# Nanobody substitutions against the growth inhibitor PemK

The starting design was a nanobody modelled against the growth inhibitor PemK from Rhodospirillales, lying mainly with its CDR3 across a loop and a helix of the target. All structures and binding outcomes described here came from computation rather than experiment. Residues are numbered sequentially along each chain, not by an antibody scheme.

Target sequence: MPGFEVWDLLKVPFPYTNRPVRQHRPALVVRVVQSAGAPDLLWVLMVTSSSHRRWADDIDIDDFRAAGLPAPSMVRTAKIATIEAADAQRIGTLPAEHREAVMQVVAVLSSSLRDGCPPGQ

Starting design: DVQLVESGGGLVHPGGSLRLSCAASGRTRITKTSGWFRQAPGKDREFVAAIRWNDGDTYYADSVQGRFTISRDNDKNSVYLQMNSLKPEDTAVYYCAAAYVYRLSTNELWYYYWGRGTQVTVSS

Structure prediction before any mutation:
């Protein structure tokens, strides 16, 4: 059975609360975690419509149709979540032209956390 | 890919002015901020100024505030650094840089694309 891969765009339940109604949000896979005897986990960055207020570290998705998205969208690199792969449905893939940007931002954010020094504002 | 080419460097007397240009080509819409960094001999590269393409907001290092002005021309995909009241300590190679994000960062790690640099020498 094919699993999810890094750069897949997913539809995921959100928020993860006990509310009776859940909405689905687009999300981008940045890591797949597979363990024997445990559910597959995905590390995702949330994706949001470009109509929402932009955050400083958002990455625009210029060709949203090629990505499988219905509207202009942004990868919200500051919103990381872990989800079970069973909760997700693949809707597309991030175009190659944006992958380097996402990787670079994630690397900078991870380095700042590991080094204990936040990036400048 | 984005390519950045600096120009406008040279030799100038203290108190003089220079205008640096940075022409961007390629997939320029993927970069949201641009900046200038400089590196003097034997020193680390340091932040000079940054500008955000969409709204023109700017940020400057304390050492250049009031003397340098960063600007952009969206139609020419170019960023400029007007340097006035130049001092010998402004002598450096000046680099144009561009980032994927909207953050006006002083930390060079946020900038992915870099030009080769242009030499500015301030001397009597």
């Amino acid at each position: 059975m094919p699993g999810f891969e890094v750069w897949d765009l997913l539809k995921v339940p959100f928020p993860y609360t006990n509310r009776p109604v859940r909405q689905h949000r687009p999300a981008l896979v940045v890591r797949v975690v597979q363990s024997a005897g445990a559910p597959d986990l995905l590390w995702v960055l949330m994706v949001t419509s470009s109509s929402h207020r932009r955050w400083a570290d958002d990455i625009d998705i210029d060709d949203f149709r090629a990505a499988g998205l219905p509207a202009p969208s942004m990868v919200r690199t500051a919103k990381i979540a872990t989800i079970e792969a069973a909760d997700a449905q693949r809707i597309g893939t991030l175009p190659a032209e944006h992958r380097e940007a996402v990787m670079q931002v994630v690397a900078v954010l991870s380095s700042s956390l590991r080094d204990g020094c936040p990036p400048g504002q | 890919d984005v390519q950045l080419v600096e120009s406008g460097g040279g030799l100038v007397h203290p108190g003089g002015s220079l205008r640096l240009s940075c022409a961007a080509s390629g997939r320029t819409r993927i970069t949201k901020t641009s900046g200038w960094f400089r590196q003097a001999p034997g020193k680390d590269r340091e932040f000079v100024a940054a500008i955000r393409w969409n709204d023109g907001d700017t940020y400057y290092a304390d050492s250049v505030q009031g003397r340098f002005t960063i600007s952009r021309d969206n139609d020419k995909n170019s960023v400029y650094l007007q340097m006035n009241s130049l001092k010998p300590e402004d002598t450096a190679v000046y680099y144009c840089a561009a980032a994927y994000v909207y953050r006006l960062s002083t930390n060079e790690l946020w900038y992915y694309y870099w030009g080769r640099g242009t030499q500015v020498t301030v001397s009597s």

The nanobody's V101, Y102 and R103 lay along the target's R54–D57 loop segment, where the latter two made backbone hydrogen bonds with A56. Its Y100, L109, W110 and Y112 met the helix running through the target's E100–L109. From CDR1, R27 rested on the target's E97, while R29 and K32 formed salt bridges with the target's D62 and D60. Each trial altered the parent sequence, meaning the best design up to that point, and was compared with it.

Trial 1. Y102M+Y113I changed two CDR3 tyrosines. Y102 had packed on the target's R54 and A56 and hydrogen-bonded to its R54 and D60, while Y113 only grazed the target's E100. The variant ranked far lower, and no reliable binding pose was predicted. Losing an aromatic ring beside the target loop may have contributed, but the two substitutions could not be separated.

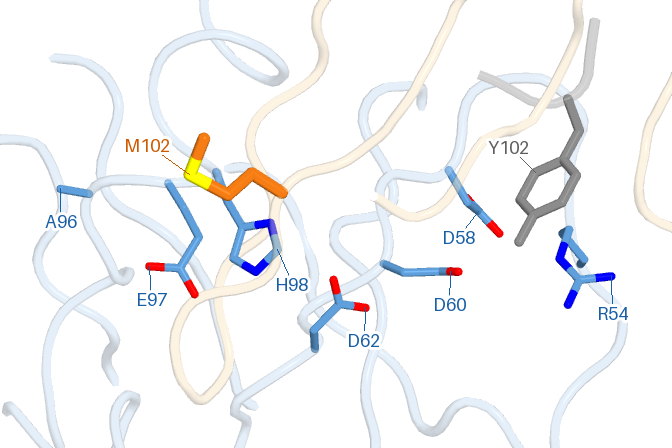
Y102M, overlaid on the parent's pose near target R54, D58 and D60, with the old side chain gray, the new one orange and target residues blue. In every panel, a dashed line is a polar contact in that particular model; the discussion ignores those that don't recur across predictions.

Trial 2. N107F put a large hydrophobic ring in place of a CDR3 asparagine that brushed the target's P119 and G120. It ranked far below the parent sequence, with no dependable placement on the target. Such light contacts did not explain the loss, although the ring may have been too bulky for this part of CDR3.

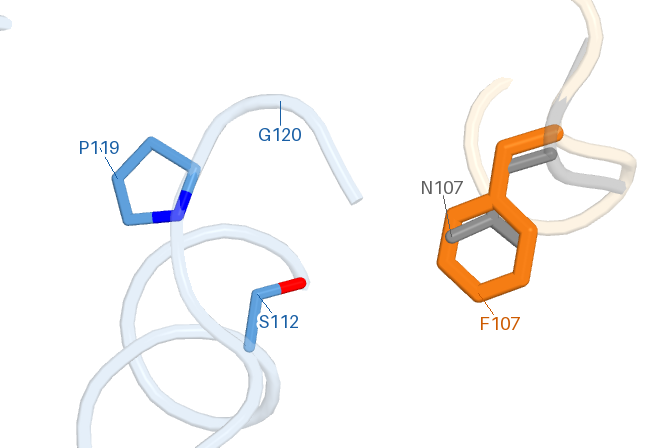
N107F with target S112, P119 and G120.

Trial 3. L104D+T106N altered two CDR3 residues at the edge of the interface, where L104 just reached the target's Q121 and T106 its G120. The pair ranked much lower and left the pose uncertain. Exchanging leucine for a charged residue may have disturbed the shape of CDR3, though neither substitution was tested alone.

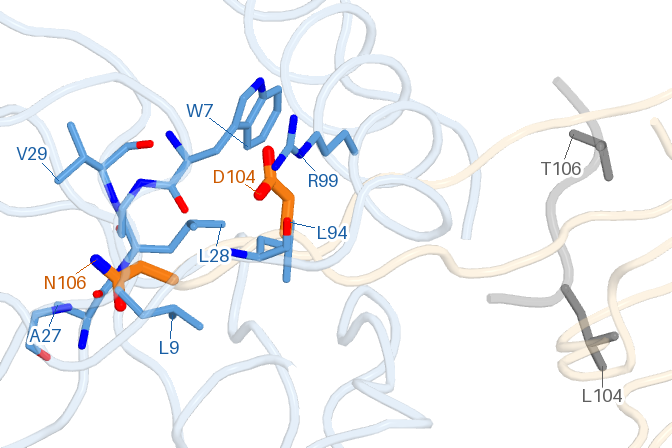
L104D+T106N, overlaid on the parent's pose, with target residues including W7, L10 and V29.

Trial 4. V101K replaced a CDR3 valine that packed against the target's D57. The result ranked far lower, and the complex could not be modelled with confidence. Lysine might seem a natural partner for aspartate, but this position probably needed a compact nonpolar side chain more than an opposite charge.

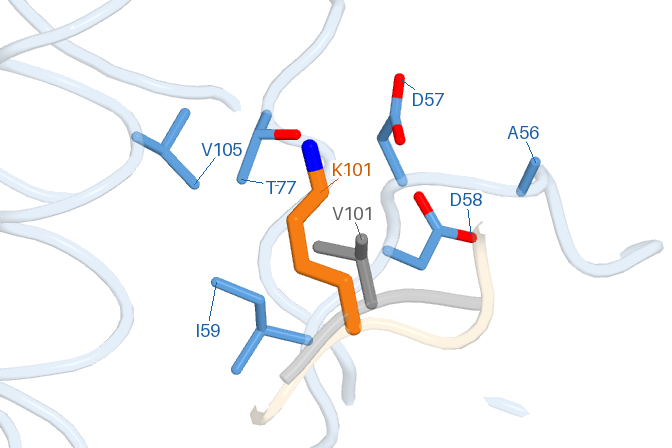
V101K with target D57, I59 and V105.

Trial 5. Y102H+R103G changed both residues whose backbones bonded to the target's A56. Y102 also engaged the target's R54 and D60, and R103 formed a salt bridge with its D57. This variant ranked far beneath the parent sequence and had no convincing pose. Glycine cannot make that salt bridge and loosens a backbone, a plausible cost, although the histidine may have shared responsibility.

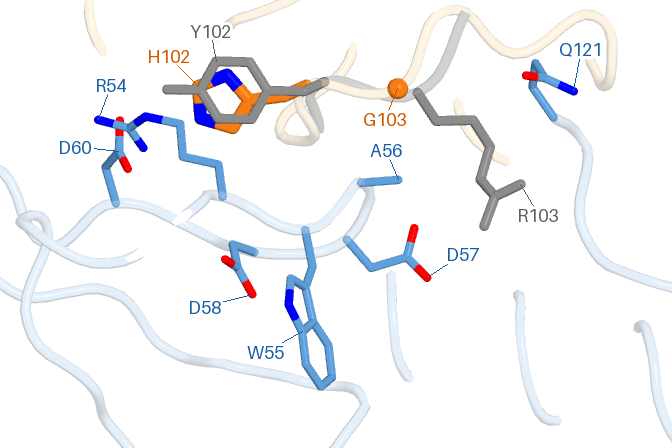
Y102H+R103G with target R54, A56, D57 and D60.

Trial 6. Y100F removed the hydroxyl from a CDR3 ring that rested on the target's A101. It ranked higher and became the parent sequence. F100 kept the same contact, so no new interaction accounted for the gain. A wholly nonpolar ring probably suited the alanine's methyl group and its surroundings better.

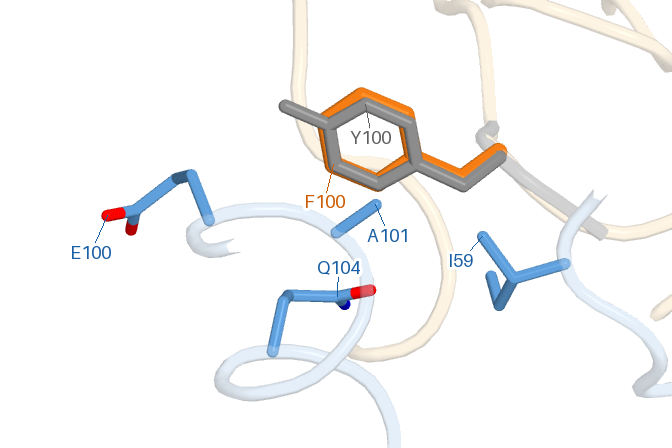
Y100F with target I59, E100, A101 and Q104.

Trial 7. F100L+Y102F exchanged the ring on the target's A101 for a branched side chain and removed the hydroxyl from the tyrosine beside the target's R54 and D60. Together they ranked far lower, without a trustworthy pose. Leucine may have covered the helix less well than a flat ring, but the effect of F102 could not be distinguished from it.

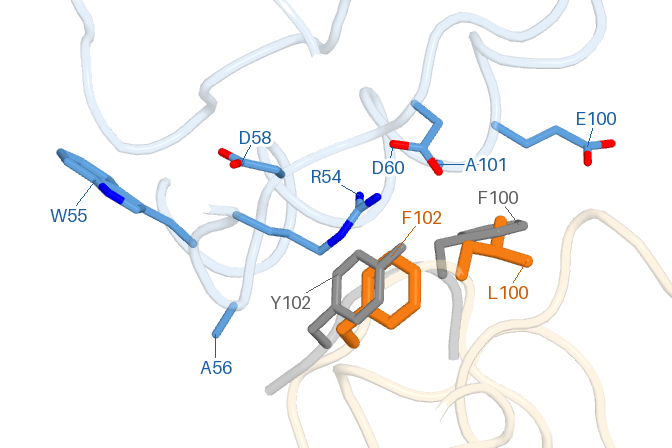
F100L+Y102F with target R54, A56, D60 and A101.

Trial 8. T106L+N107A changed two polar CDR3 residues. In the parent sequence, T106 grazed the target's Q121 and N107 made no lasting contact. The ranking was essentially unchanged, so the parent sequence was kept. Neither new residue touched the target consistently. The asparagine thus appeared dispensable, suggesting that trial 2 had suffered from adding phenylalanine rather than from removing asparagine.

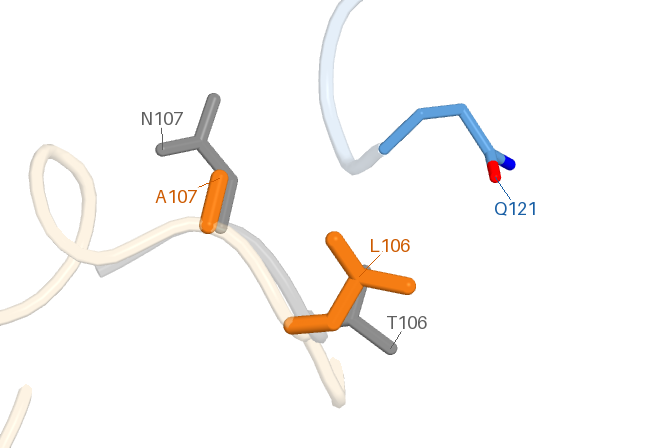
T106L+N107A with target Q121.

Trial 9. F100I+Y102N replaced the rings that packed on the target's A101 and on its R54 and A56. The design ranked much lower, and its position on the target was unresolved. As in trial 7, a branched side chain at binder position 100 accompanied a large loss. That fitted a preference for a ring there, though position 102 had changed both times.

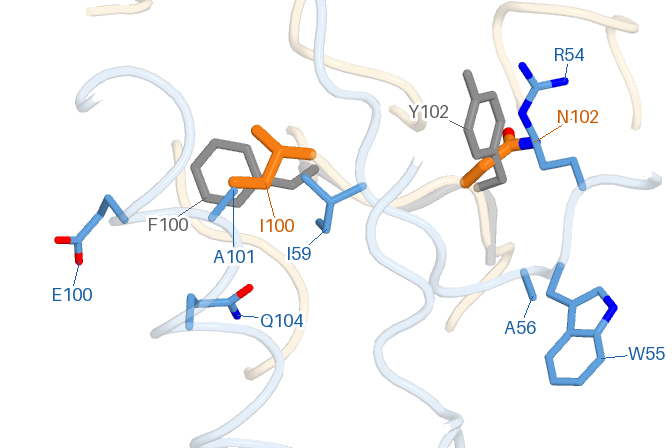
F100I+Y102N, overlaid on the parent's pose, with target R54, A56 and A101.

Trial 10. Y102W+T106G enlarged the ring that met the target's R54, A56 and D60 and removed a side chain that skimmed its Q121. The pair ranked higher, and both substitutions were carried forward. W102 kept the packing on the target's R54 and A56 and the backbone bond to A56, but lost the hydrogen bonds to R54 and D60. G106 made no stable contact. A broad indole against arginine may have outweighed those bonds, although glycine could also have helped CDR3 settle.

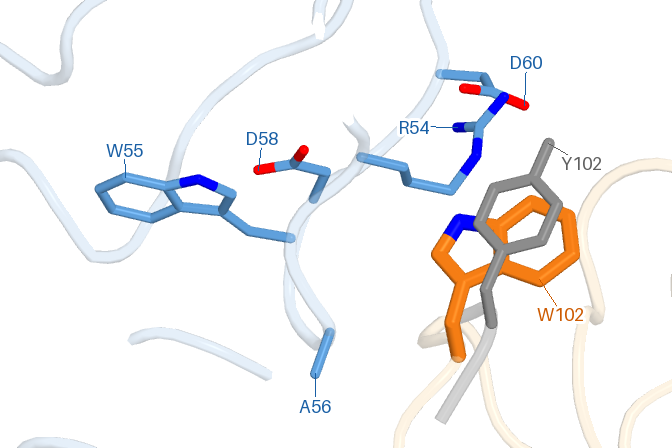
Y102W with target R54, W55, A56 and D60.

Trial 11. Y59W enlarged a CDR2 residue that had no persistent contact with the target. It ranked about level with the parent sequence and was not retained. The tryptophan made no regular contact either, so the extra surface apparently had nothing to pack against.

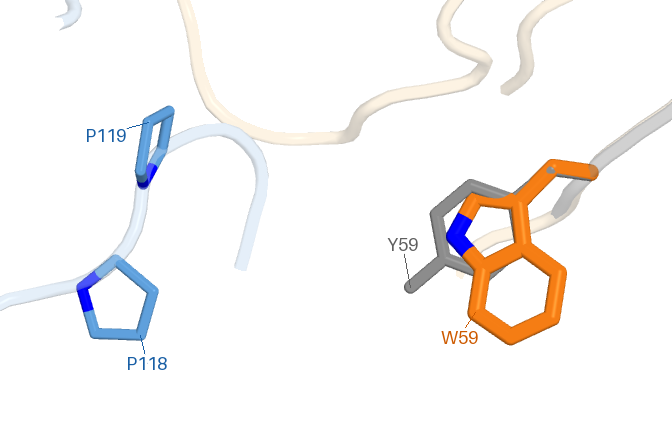
Y59W with target P118 and P119.

Trial 12. R29G+L109F removed the CDR1 arginine that packed and formed a salt bridge with the target's D62, and enlarged the CDR3 leucine whose backbone bonded to the target's Q104. This combination ranked lower. G29 no longer held the target, while F109 preserved the backbone bond. The binder's V101 also lost a contact it had by then made with the target's V105. Either the missing charge pair or a shift of CDR3 around the new ring could have been responsible.

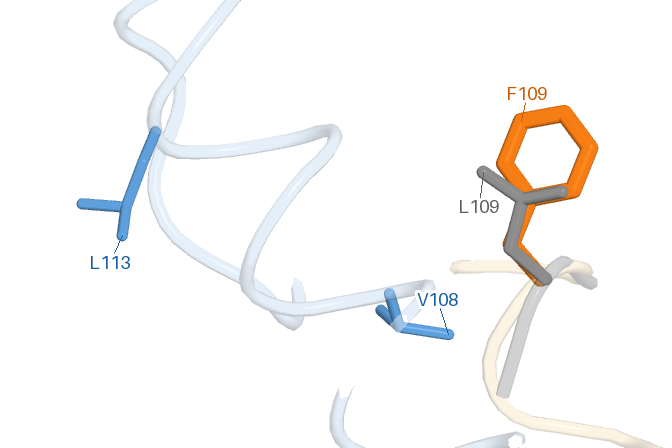
L109F with target V108 and L113.

Trial 13. L104G+S105R changed a CDR3 leucine that lightly met the target's Q121 and a serine with no sustained contact. The variant ranked far lower and yielded no credible pose. Direct contacts offered little explanation. Both variants lacking L104 had fared badly, suggesting that it supported the shape of CDR3, but each carried a second substitution.

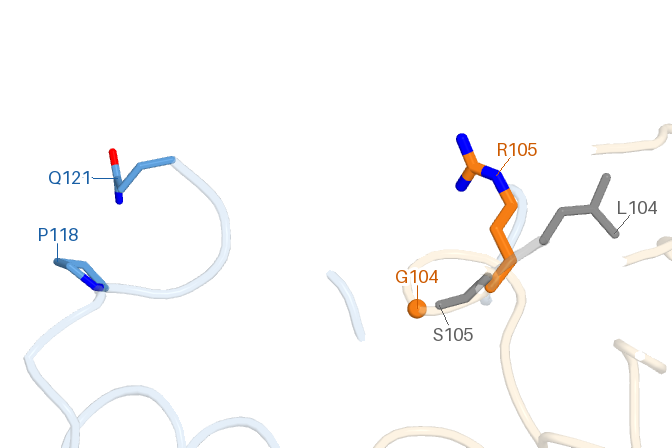
L104G+S105R with target P118 and Q121.

Trial 14. W102M+W110Y replaced two CDR3 tryptophans, the first packed on the target's R54 and A56, the second on its D57, V108 and L109. The design ranked below the parent sequence. M102 kept the backbone bond to the target's A56 but packed only on R54, and Y110 packed only on the target's V108. The binder's R103 gained packing on A56, while its V101 lost the target's V105. Thinner coverage of both loop and helix was the likely cost.

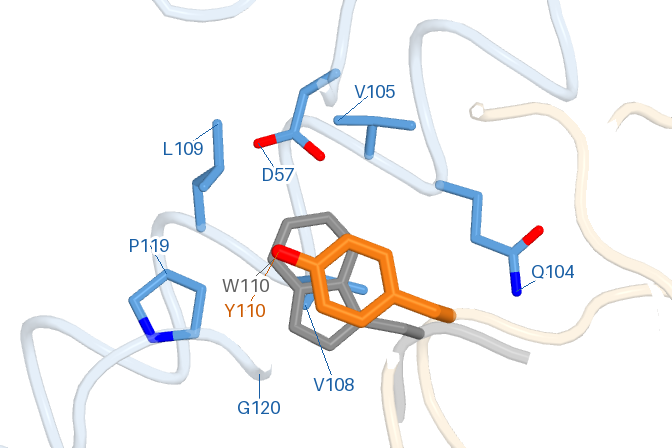
W110Y with target D57, V105, V108 and L109.

Trial 15. R52Y+L109Y placed tyrosines at a CDR2 position with no steady target contact and at the CDR3 position whose backbone bonded to the target's Q104. The pair ranked far lower, with no well-defined pose. Both aromatic replacements of the binder's L109 had now accompanied losses, hinting that leucine fitted better beside the helix, although neither was isolated.

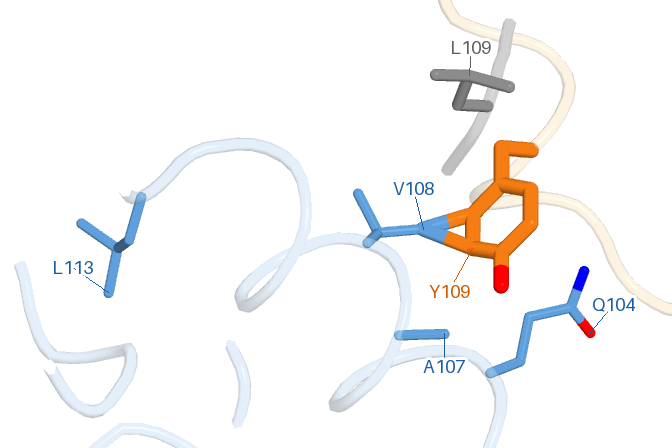
L109Y with target Q104, A107, V108 and L113.

Trial 16. N54D+W110F added a negative charge at a CDR2 position that had not held the target and shrank the ring packed on the target's D57, V108 and L109. The variant ranked higher and became the parent sequence. The binder's D54 formed a salt bridge with the target's R54, although the binder's R52 now also lay near that like charge. F110 lost the target's D57 but kept its V108 and L109, and the binder's R103 gained packing on A56. The new charge pair, a nonpolar ring well matched to the helix, or both may have produced the gain.

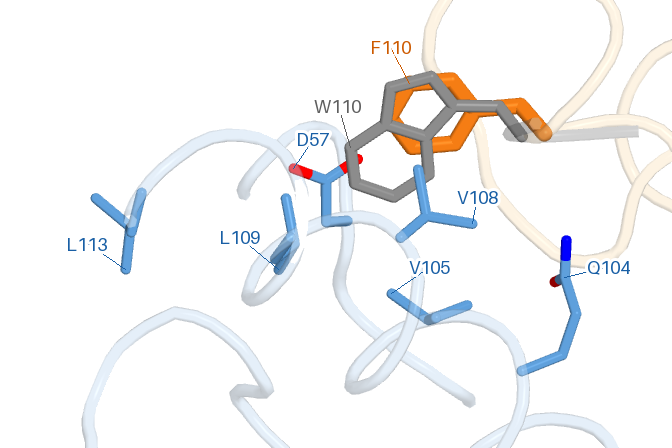
W110F with target D57, V105, V108 and L109.

Trial 17. Y111L replaced a CDR3 tyrosine that made only glancing contact with the target's Q104. It ranked far lower, and no confident complex emerged. That slight contact could not explain the loss. The ring may instead have braced CDR3, positioning the neighbouring F110 and Y112 against the target helix.

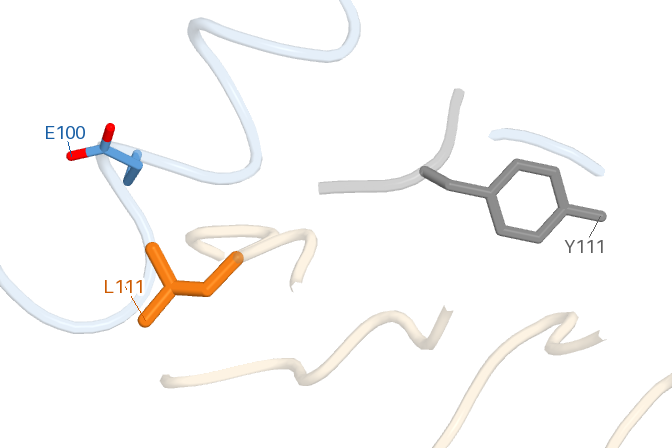
Y111L, overlaid on the parent's pose, with target E100.

The best design overall came from trial 16 and carried N54D+Y100F+Y102W+T106G+W110F. It ranked far higher than the starting design, and its interface was predicted with moderate confidence.

Final design: DVQLVESGGGLVHPGGSLRLSCAASGRTRITKTSGWFRQAPGKDREFVAAIRWDDGDTYYADSVQGRFTISRDNDKNSVYLQMNSLKPEDTAVYYCAAAFVWRLSGNELFYYYWGRGTQVTVSS

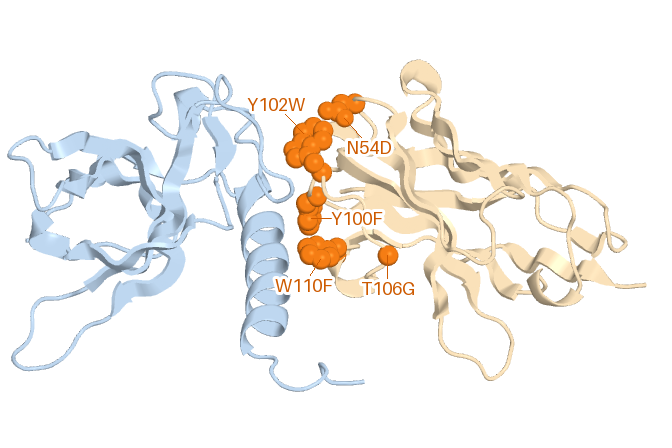
The whole final complex, with the target pale blue, the binder pale orange and side chains that differ from the start shown as orange spheres.

The predictions favored a binder whose CDR3 spanned the target's loop and helix. Along the helix, they favored nonpolar rings: F100 on the target's A101 and Q104, and F110 on its V108 and L109. The binder's L109 and Y112 added hydrogen bonds to the target's Q104 and E100, and a compact V101 fitted between the target's D57 and V105. At the loop, they favored a broad ring at binder position 102 against the target's R54 and A56, with the backbone bonds from positions 102 and 103 to A56 intact. The binder's R103, K32 and D54 supplied opposite charges for the target's D57, D60 and R54, respectively.

The clearest substitutions to avoid, each tested alone, were V101K, N107F and Y111L. Paired trials argued less firmly against branched side chains at binder position 100, rings at 109, and removal of R103 or L104. Positions 59 and 106 tolerated change, but light contact with the target was no guarantee that a CDR3 residue could be replaced without a predicted cost.